We start from an 87-residue helical minibinder set against its target, dihydroneopterin aldolase from Methanobacteriaceae.

Target sequence: MSSLDEYFKCLSDRERAVFEGAISMGALFHQFIGTPVNKETIYSLKTAMEDSIKLQPSIEDVKVEIDLDDVESGFGYVSLEGKMLNVKITSRFKDVKAIIRMEYIDELNYPLIYVEDVKEDKKIIKGQ

Starting design: QYLTRQFTPAELRPAALRAARDLADGEGSDEDLRRAAAFTGFLFAIAALAPRTTREEVREKFDRLRARYGDDFATPATNEILEEMLQ

This is the structural model for those sequences.
Amino acid sequence: MSSLDEYFKCLSDRERAVFEGAISMGALFHQFIGTPVNKETIYSLKTAMEDSIKLQPSIEDVKVEIDLDDVESGFGYVSLEGKMLNVKITSRFKDVKAIIRMEYIDELNYPLIYVEDVKEDKKIIKGQ
Amino acid sequence: QYLTRQFTPAELRPAALRAARDLADGEGSDEDLRRAAAFTGFLFAIAALAPRTTREEVREKFDRLRARYGDDFATPATNEILEEMLQ
């Protein structure tokens, strides 16, 4: 039994799965924005982000895509910004799996974090 | 005016929890969960951008999220948290 269960006891399993995923996504943004990146280092940065965030409690998988094609890079590198990121985090709490996404929305001038899906094992277990 | 207060992830988690309770009461609908996740992400993003962002920019971004997610995005809890971040 996780010590985090006491901290989040006011939340349902669905809320817990979603919020752990959303918190981890926010931490990803907070920790990696500003990191120098270019075409030669993009894979290393992507891997570091994925591996670092997967260490968080309740995180099953992290997939990061960094898009430099829409960004001017006349200095040999750029600082990582939210508009370059597309991220998918899969989190789990007990029988609940949540898929959290991050996508930069130009209209919002903001890397929107949103819930793509929330599933419970006893309804959607496949390949087990 | 630029934001002067910096929040750690540890300070943001209680605020995110309070907002989640306000936005997604109990078993919360998928829409409620989307709003709560969006607000949580907003808090962490603003914290990451301080002190390089202004109060006006933060309010503008919050208002755009409110327009996207509806009036339910502007609850008493989310407004209190936003004002706390803006001092």

The binder's first helix lies near target F19 and E20. Its second runs along a largely hydrophobic stretch from target V18 to F29, and its third rests on target L108, Y110 and L112. Every structure and every shift in binding we will see is computed, not measured. Each trial modifies the reference, our best design so far, and is compared with it.

## Trial 1: L33Q

Binder L33, in the second helix, rests against target E15 and V18. Make it glutamine, and computed binding goes down sharply. The variant cannot be placed reliably, so we have no new contacts to inspect, but a polar amide probably suits V18 poorly.

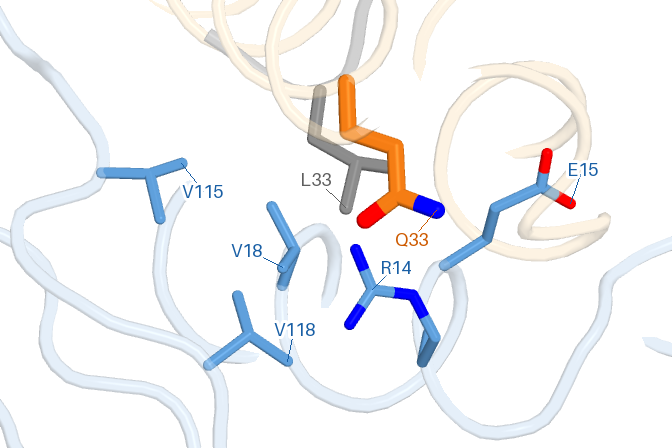
L33Q overlaid on the earlier pose near target R14, E15 and V18, with the old side chain gray, the new one orange and target residues blue. The close-ups each come from a single predicted structure, whose polar contacts are dashed; the text follows the consensus of the predictions, so the two can differ.

## Trial 2: A45I

Further along that helix, binder A45 touches only target F29. With isoleucine here, the design comes out far ahead in the prediction. I45 keeps F29 and reaches target Y110, P111 and I113, while binder L49 also meets F29. The larger side chain seems to fill a hydrophobic space between the target's helix and strand. This becomes the reference.

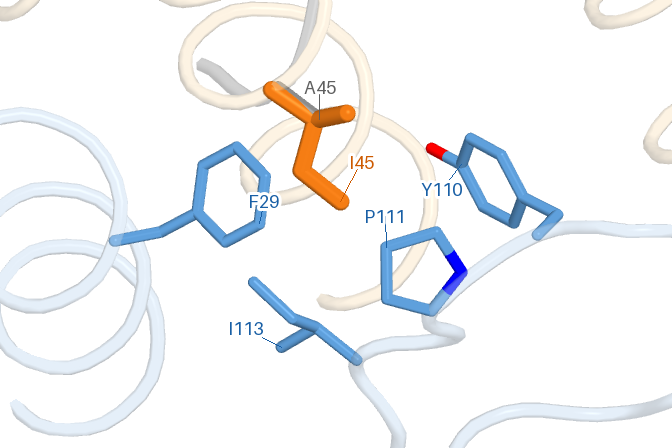
A45I with target F29, Y110, P111 and I113.

## Trial 3: L33I and T40D

Now two substitutions together: binder L33, against target R14, E15 and V18, becomes isoleucine, and binder T40, against target A22 and I23, becomes aspartate. Computed binding falls steeply, and the binder's position is uncertain. Burying a charge on nonpolar surface is a plausible cause, though the altered branching at 33 could also matter.

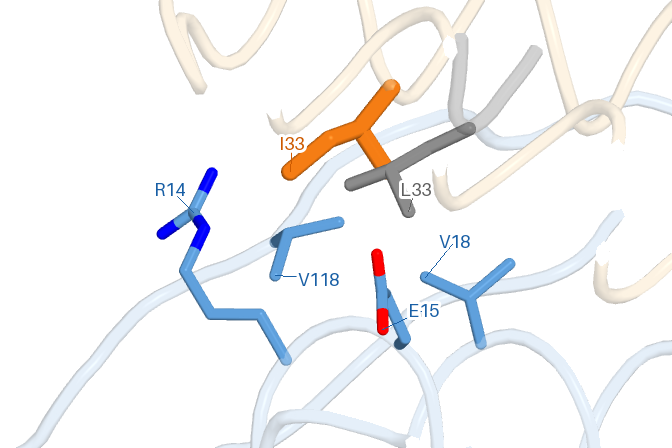
L33I with target R14, E15, V18 and V118.

## Trial 4: F44Q

The ring of binder F44, in the second helix, covers target I23, G26 and A27. Glutamine in its place finishes far behind in the prediction. It hydrogen bonds to the I23 backbone but loses A27, and binder G28 loses its backbone hydrogen bond to target R14. Small target residues leave a flat surface that likely prefers a broad ring.

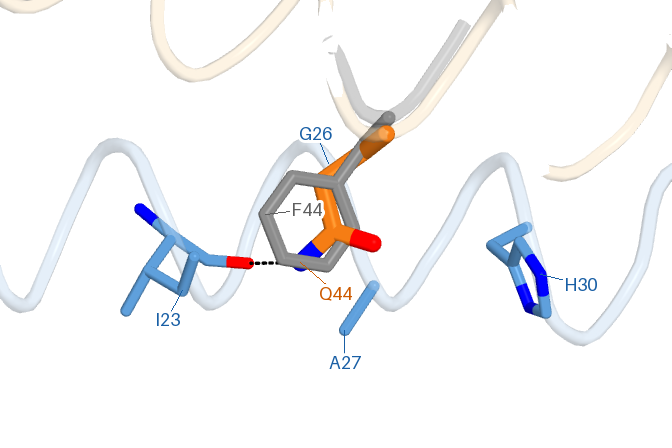
F44Q with target I23, G26, A27 and H30.

## Trial 5: L65I

In the third helix, binder L65 leans on target Y110 and is exchanged for its isomer, isoleucine. Computed binding goes down a long way. I65 still touches Y110, although the distant bond from binder G28 to target R14 disappears. The local contacts do not explain so large a drop.

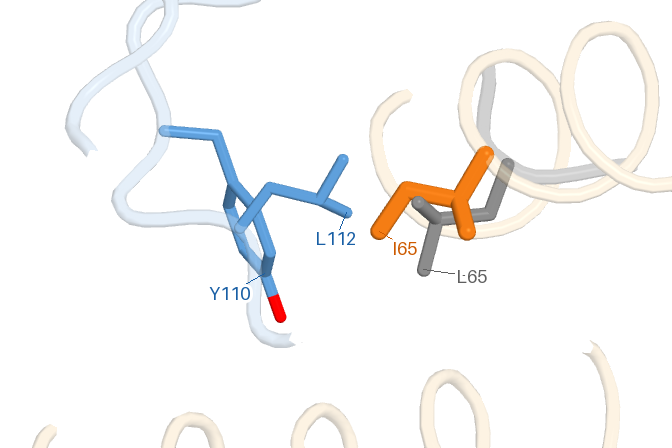
L65I with target Y110 and L112.

## Trial 6: A24S and G26E

We move to the loop after the binder's first helix. A24, which touches target E15, becomes serine, and binder G26, which has no consistent partner, becomes glutamate. Computed binding goes up. S24 hydrogen bonds to E15, while E26 only grazes target S12 and E15. The new bond may help, but we cannot separate the two effects. Both substitutions join the reference.

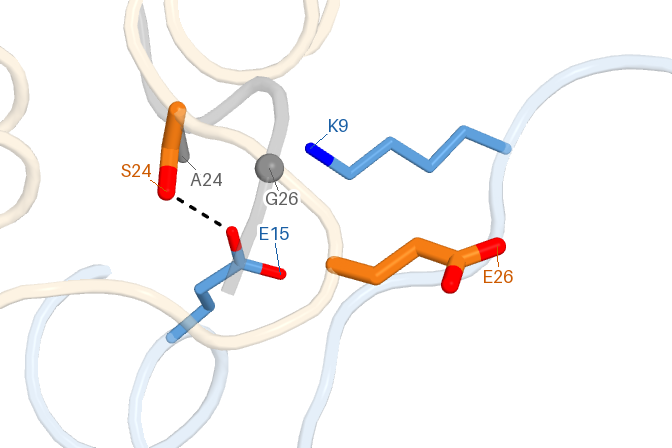
A24S and G26E near target K9 and E15, with the old binder overlaid on the new pose.

## Trial 7: S24E

What if binder S24, hydrogen bonded to target E15, becomes glutamate? The variant comes out far behind in the prediction. That bond is gone, as is the one from binder G28 to target R14. E24 now sits against E15, and repulsion between the acids is the likely problem.

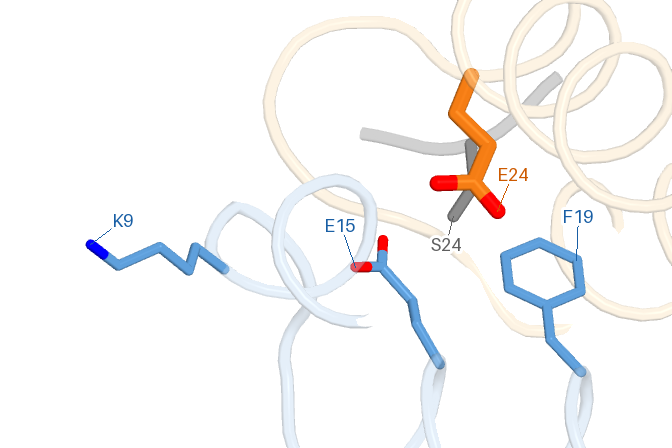
S24E with target K9, E15 and F19.

## Trial 8: I45T

Binder I45, nestled among target F29, Y110, P111 and I113, becomes threonine. We see a large fall in computed binding. T45 retains F29 and Y110 but no longer reaches P111 or I113, suggesting that it is too short and polar for this site.

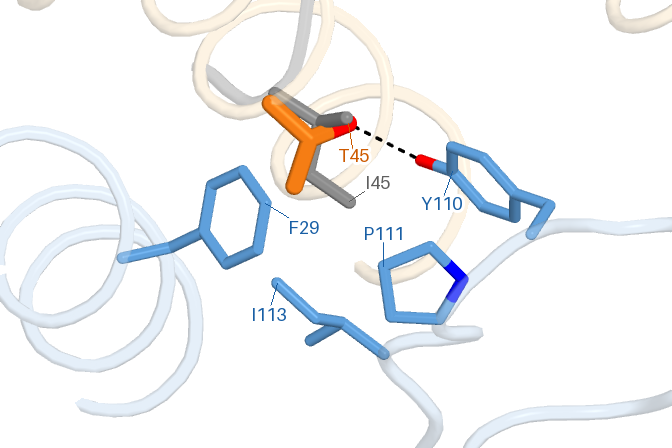
I45T with target F29, Y110, P111 and I113.

## Trial 9: A36I

In the reference, binder A36 on the second helix makes no lasting target contact. Isoleucine here comes out ahead in the prediction. It lies against target E15 and F19, and binder A37 now touches target Y114. The added hydrocarbon probably closes a gap beside F19, and we carry it forward in the reference.

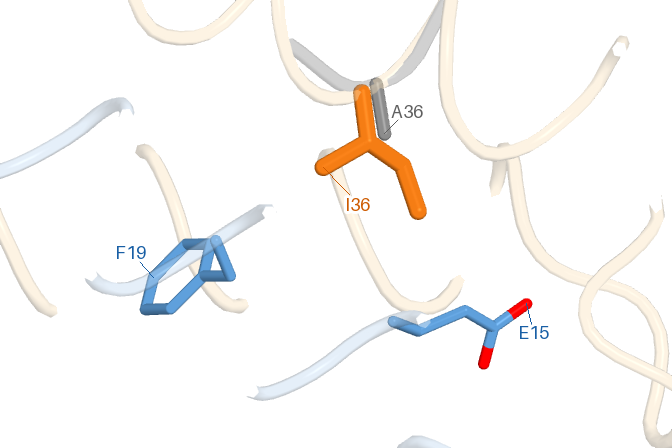
A36I with target E15 and F19.

## Trial 10: T40I

One turn along, binder T40 sits on target A22 and I23. Changing it to isoleucine leaves computed binding about level. I40 adds target F19, but binder I36 loses that same partner, so the changes may cancel. The reference keeps threonine.

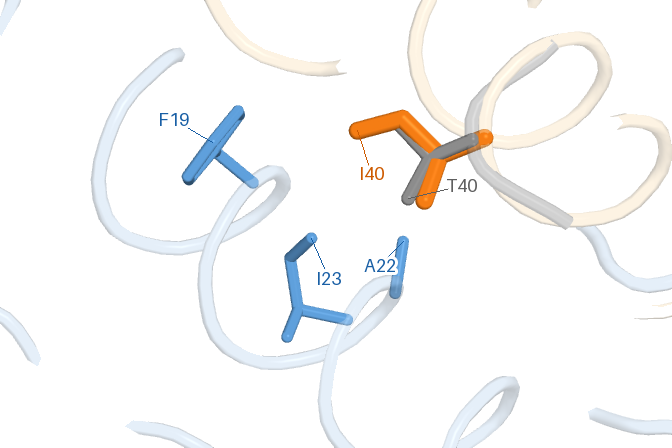
T40I with target F19, A22 and I23.

## Trial 11: R64A

Binder R64, in the third helix, hydrogen bonds to the backbone of target E107 and L108. Trim it to alanine, and the prediction hardly moves. A64 merely brushes L108. Perhaps water replaces those bonds at little cost. The reference is unchanged.

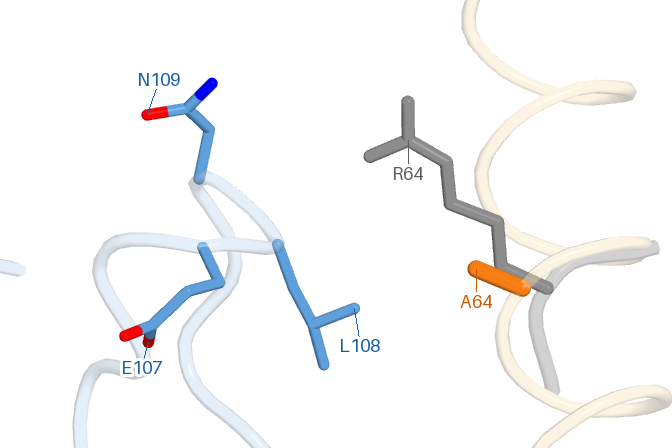
R64A with target E107, L108 and N109.

## Trial 12: K61H

Nearby, binder K61 lies against target Y110 and becomes histidine. The two designs roughly tie in the prediction, so lysine stays. H61 also touches Y110, which suggests that this contact does not require lysine in particular.

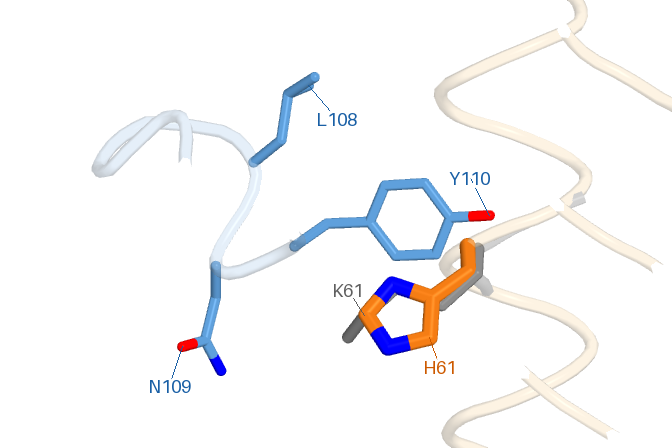
K61H with target L108, N109 and Y110.

## Trial 13: D30S and K61V

Binder D30, early in the second helix, forms a salt bridge with target R14. It becomes serine, while binder K61, on target Y110, becomes valine. Computed binding holds about steady, and neither is kept. S30 scarcely reaches R14, V61 stays on Y110, and binder F42 gains a backbone hydrogen bond to Y110. Either the salt bridge contributes little or its loss is offset.

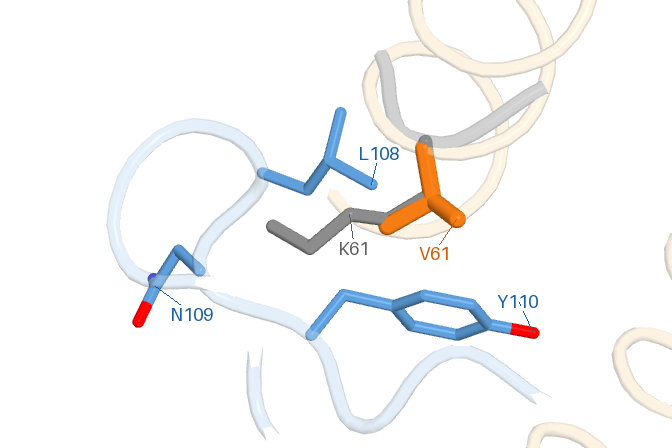
K61V with target L108, N109 and Y110.

## Trial 14: S29W and I45W

Tryptophan replaces both binder S29, a loop residue skimming target R14, and binder I45, which contacts target F29, Y110, P111 and I113. Computed binding goes down. W29 finds no stable partner, and W45 loses I113 while keeping the rest. The bulky ring may fit less well than isoleucine, although W29 could share the blame.

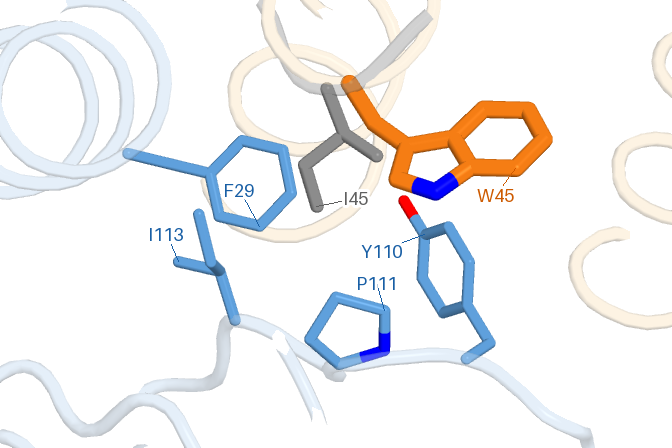
I45W with target F29, Y110, P111 and I113.

## Trial 15: D32Y and I36H

Binder D32, an acid close to target E15, becomes tyrosine, and binder I36, against target E15 and F19, becomes histidine. This pair lands far behind in the prediction. Y32 has no regular contact, H36 keeps only F19, and binder A20 parts from target L11. Any relief from charge repulsion seems outweighed, possibly by the poor fit of a polar ring at 36.

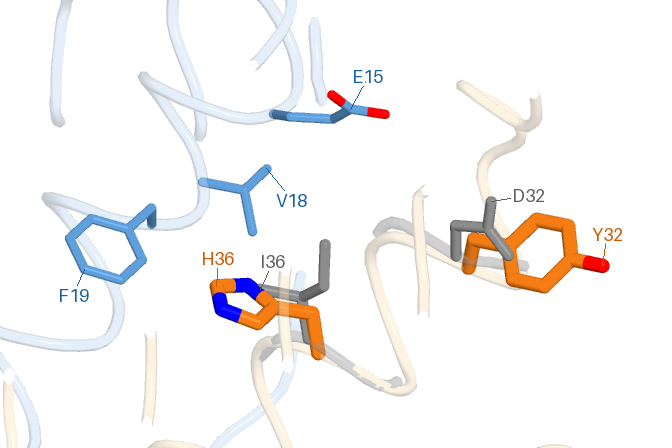
D32Y and I36H with target E15, V18 and F19.

## Trial 16: R13Y and S24A

In the first helix, binder R13 forms a salt bridge with target E20 but also lies near the positive target R16. It becomes tyrosine, while binder S24, bonded to target K9 and E15, returns to alanine. Computed binding is essentially unchanged, and the reference stands. Y13 settles against target F8, F19 and I23, whereas A24 makes only glancing contacts. New hydrophobic packing may compensate for the lost polar interactions.

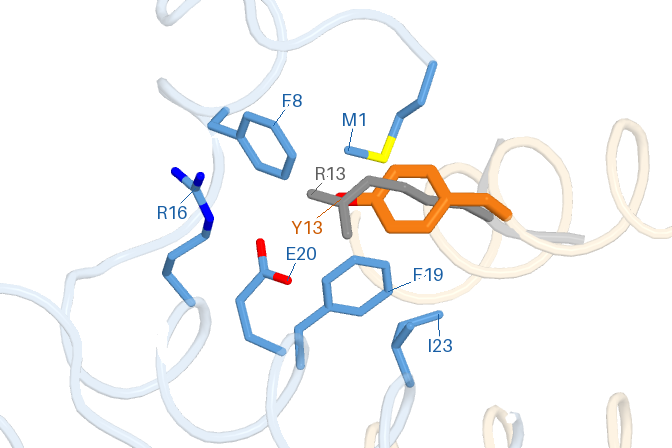
R13Y with target F8, R16, F19, E20 and I23.

## Trial 17: L17I and I36Y

Binder L17, reaching from the first helix to target L11 and F19, becomes isoleucine, and binder I36, on target E15 and F19, becomes tyrosine. Computed binding drops heavily. Both keep F19, but I17 trades L11 for target Y7, Y36 trades E15 for target V18, and binder A37 leaves target Y114. A ring at 36 may again fit badly, though neither ring is tried alone.

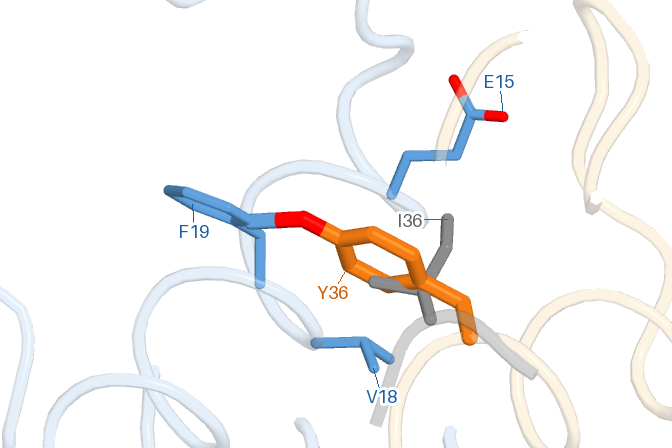
I36Y with target E15, V18 and F19.

## What this target wants

The best design overall is the reference from trial 9, carrying A24S, G26E, A36I and A45I. It comes out far ahead of the start in the prediction, with a confidently modelled interface.

Final design: QYLTRQFTPAELRPAALRAARDLSDEEGSDEDLRRIAAFTGFLFIIAALAPRTTREEVREKFDRLRARYGDDFATPATNEILEEMLQ

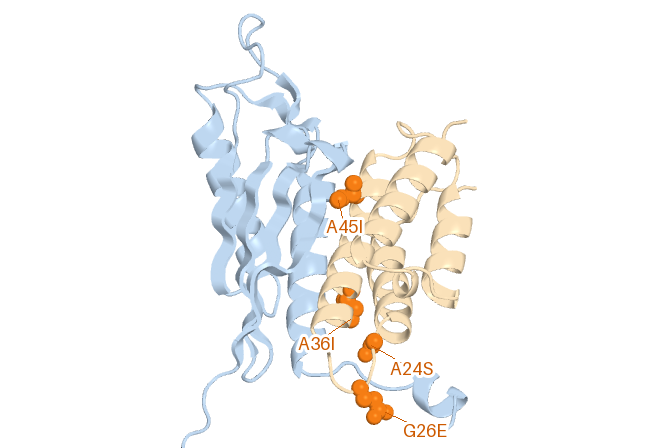
The final complex, with the target pale blue, the binder pale orange and side chains that differ from the start as orange spheres.

The predictions favor a hydrophobic face on the binder's second helix: leucine at 33 over target V18, isoleucine at 36 beside target F19, phenylalanine at 44 across target G26, and isoleucine at 45 spanning target F29 and I113. On the third helix, they prefer leucine to isoleucine at 65, against target Y110. In the binder's loop, they favor S24 together with E26, the serine bonding to target E15.

There is more freedom at binder position 40, which takes threonine or isoleucine, and at 61 and 64. The salt bridges from binder R13 and D30 can also go with little predicted change, at least alongside a second substitution.

What the predictions disfavor is a polar side chain at binder position 33, 44 or 45, and an acid at 24 facing target E15. Aspartate at binder position 40 and large rings at 36 or 45 also deserve caution, though that evidence comes only from paired substitutions.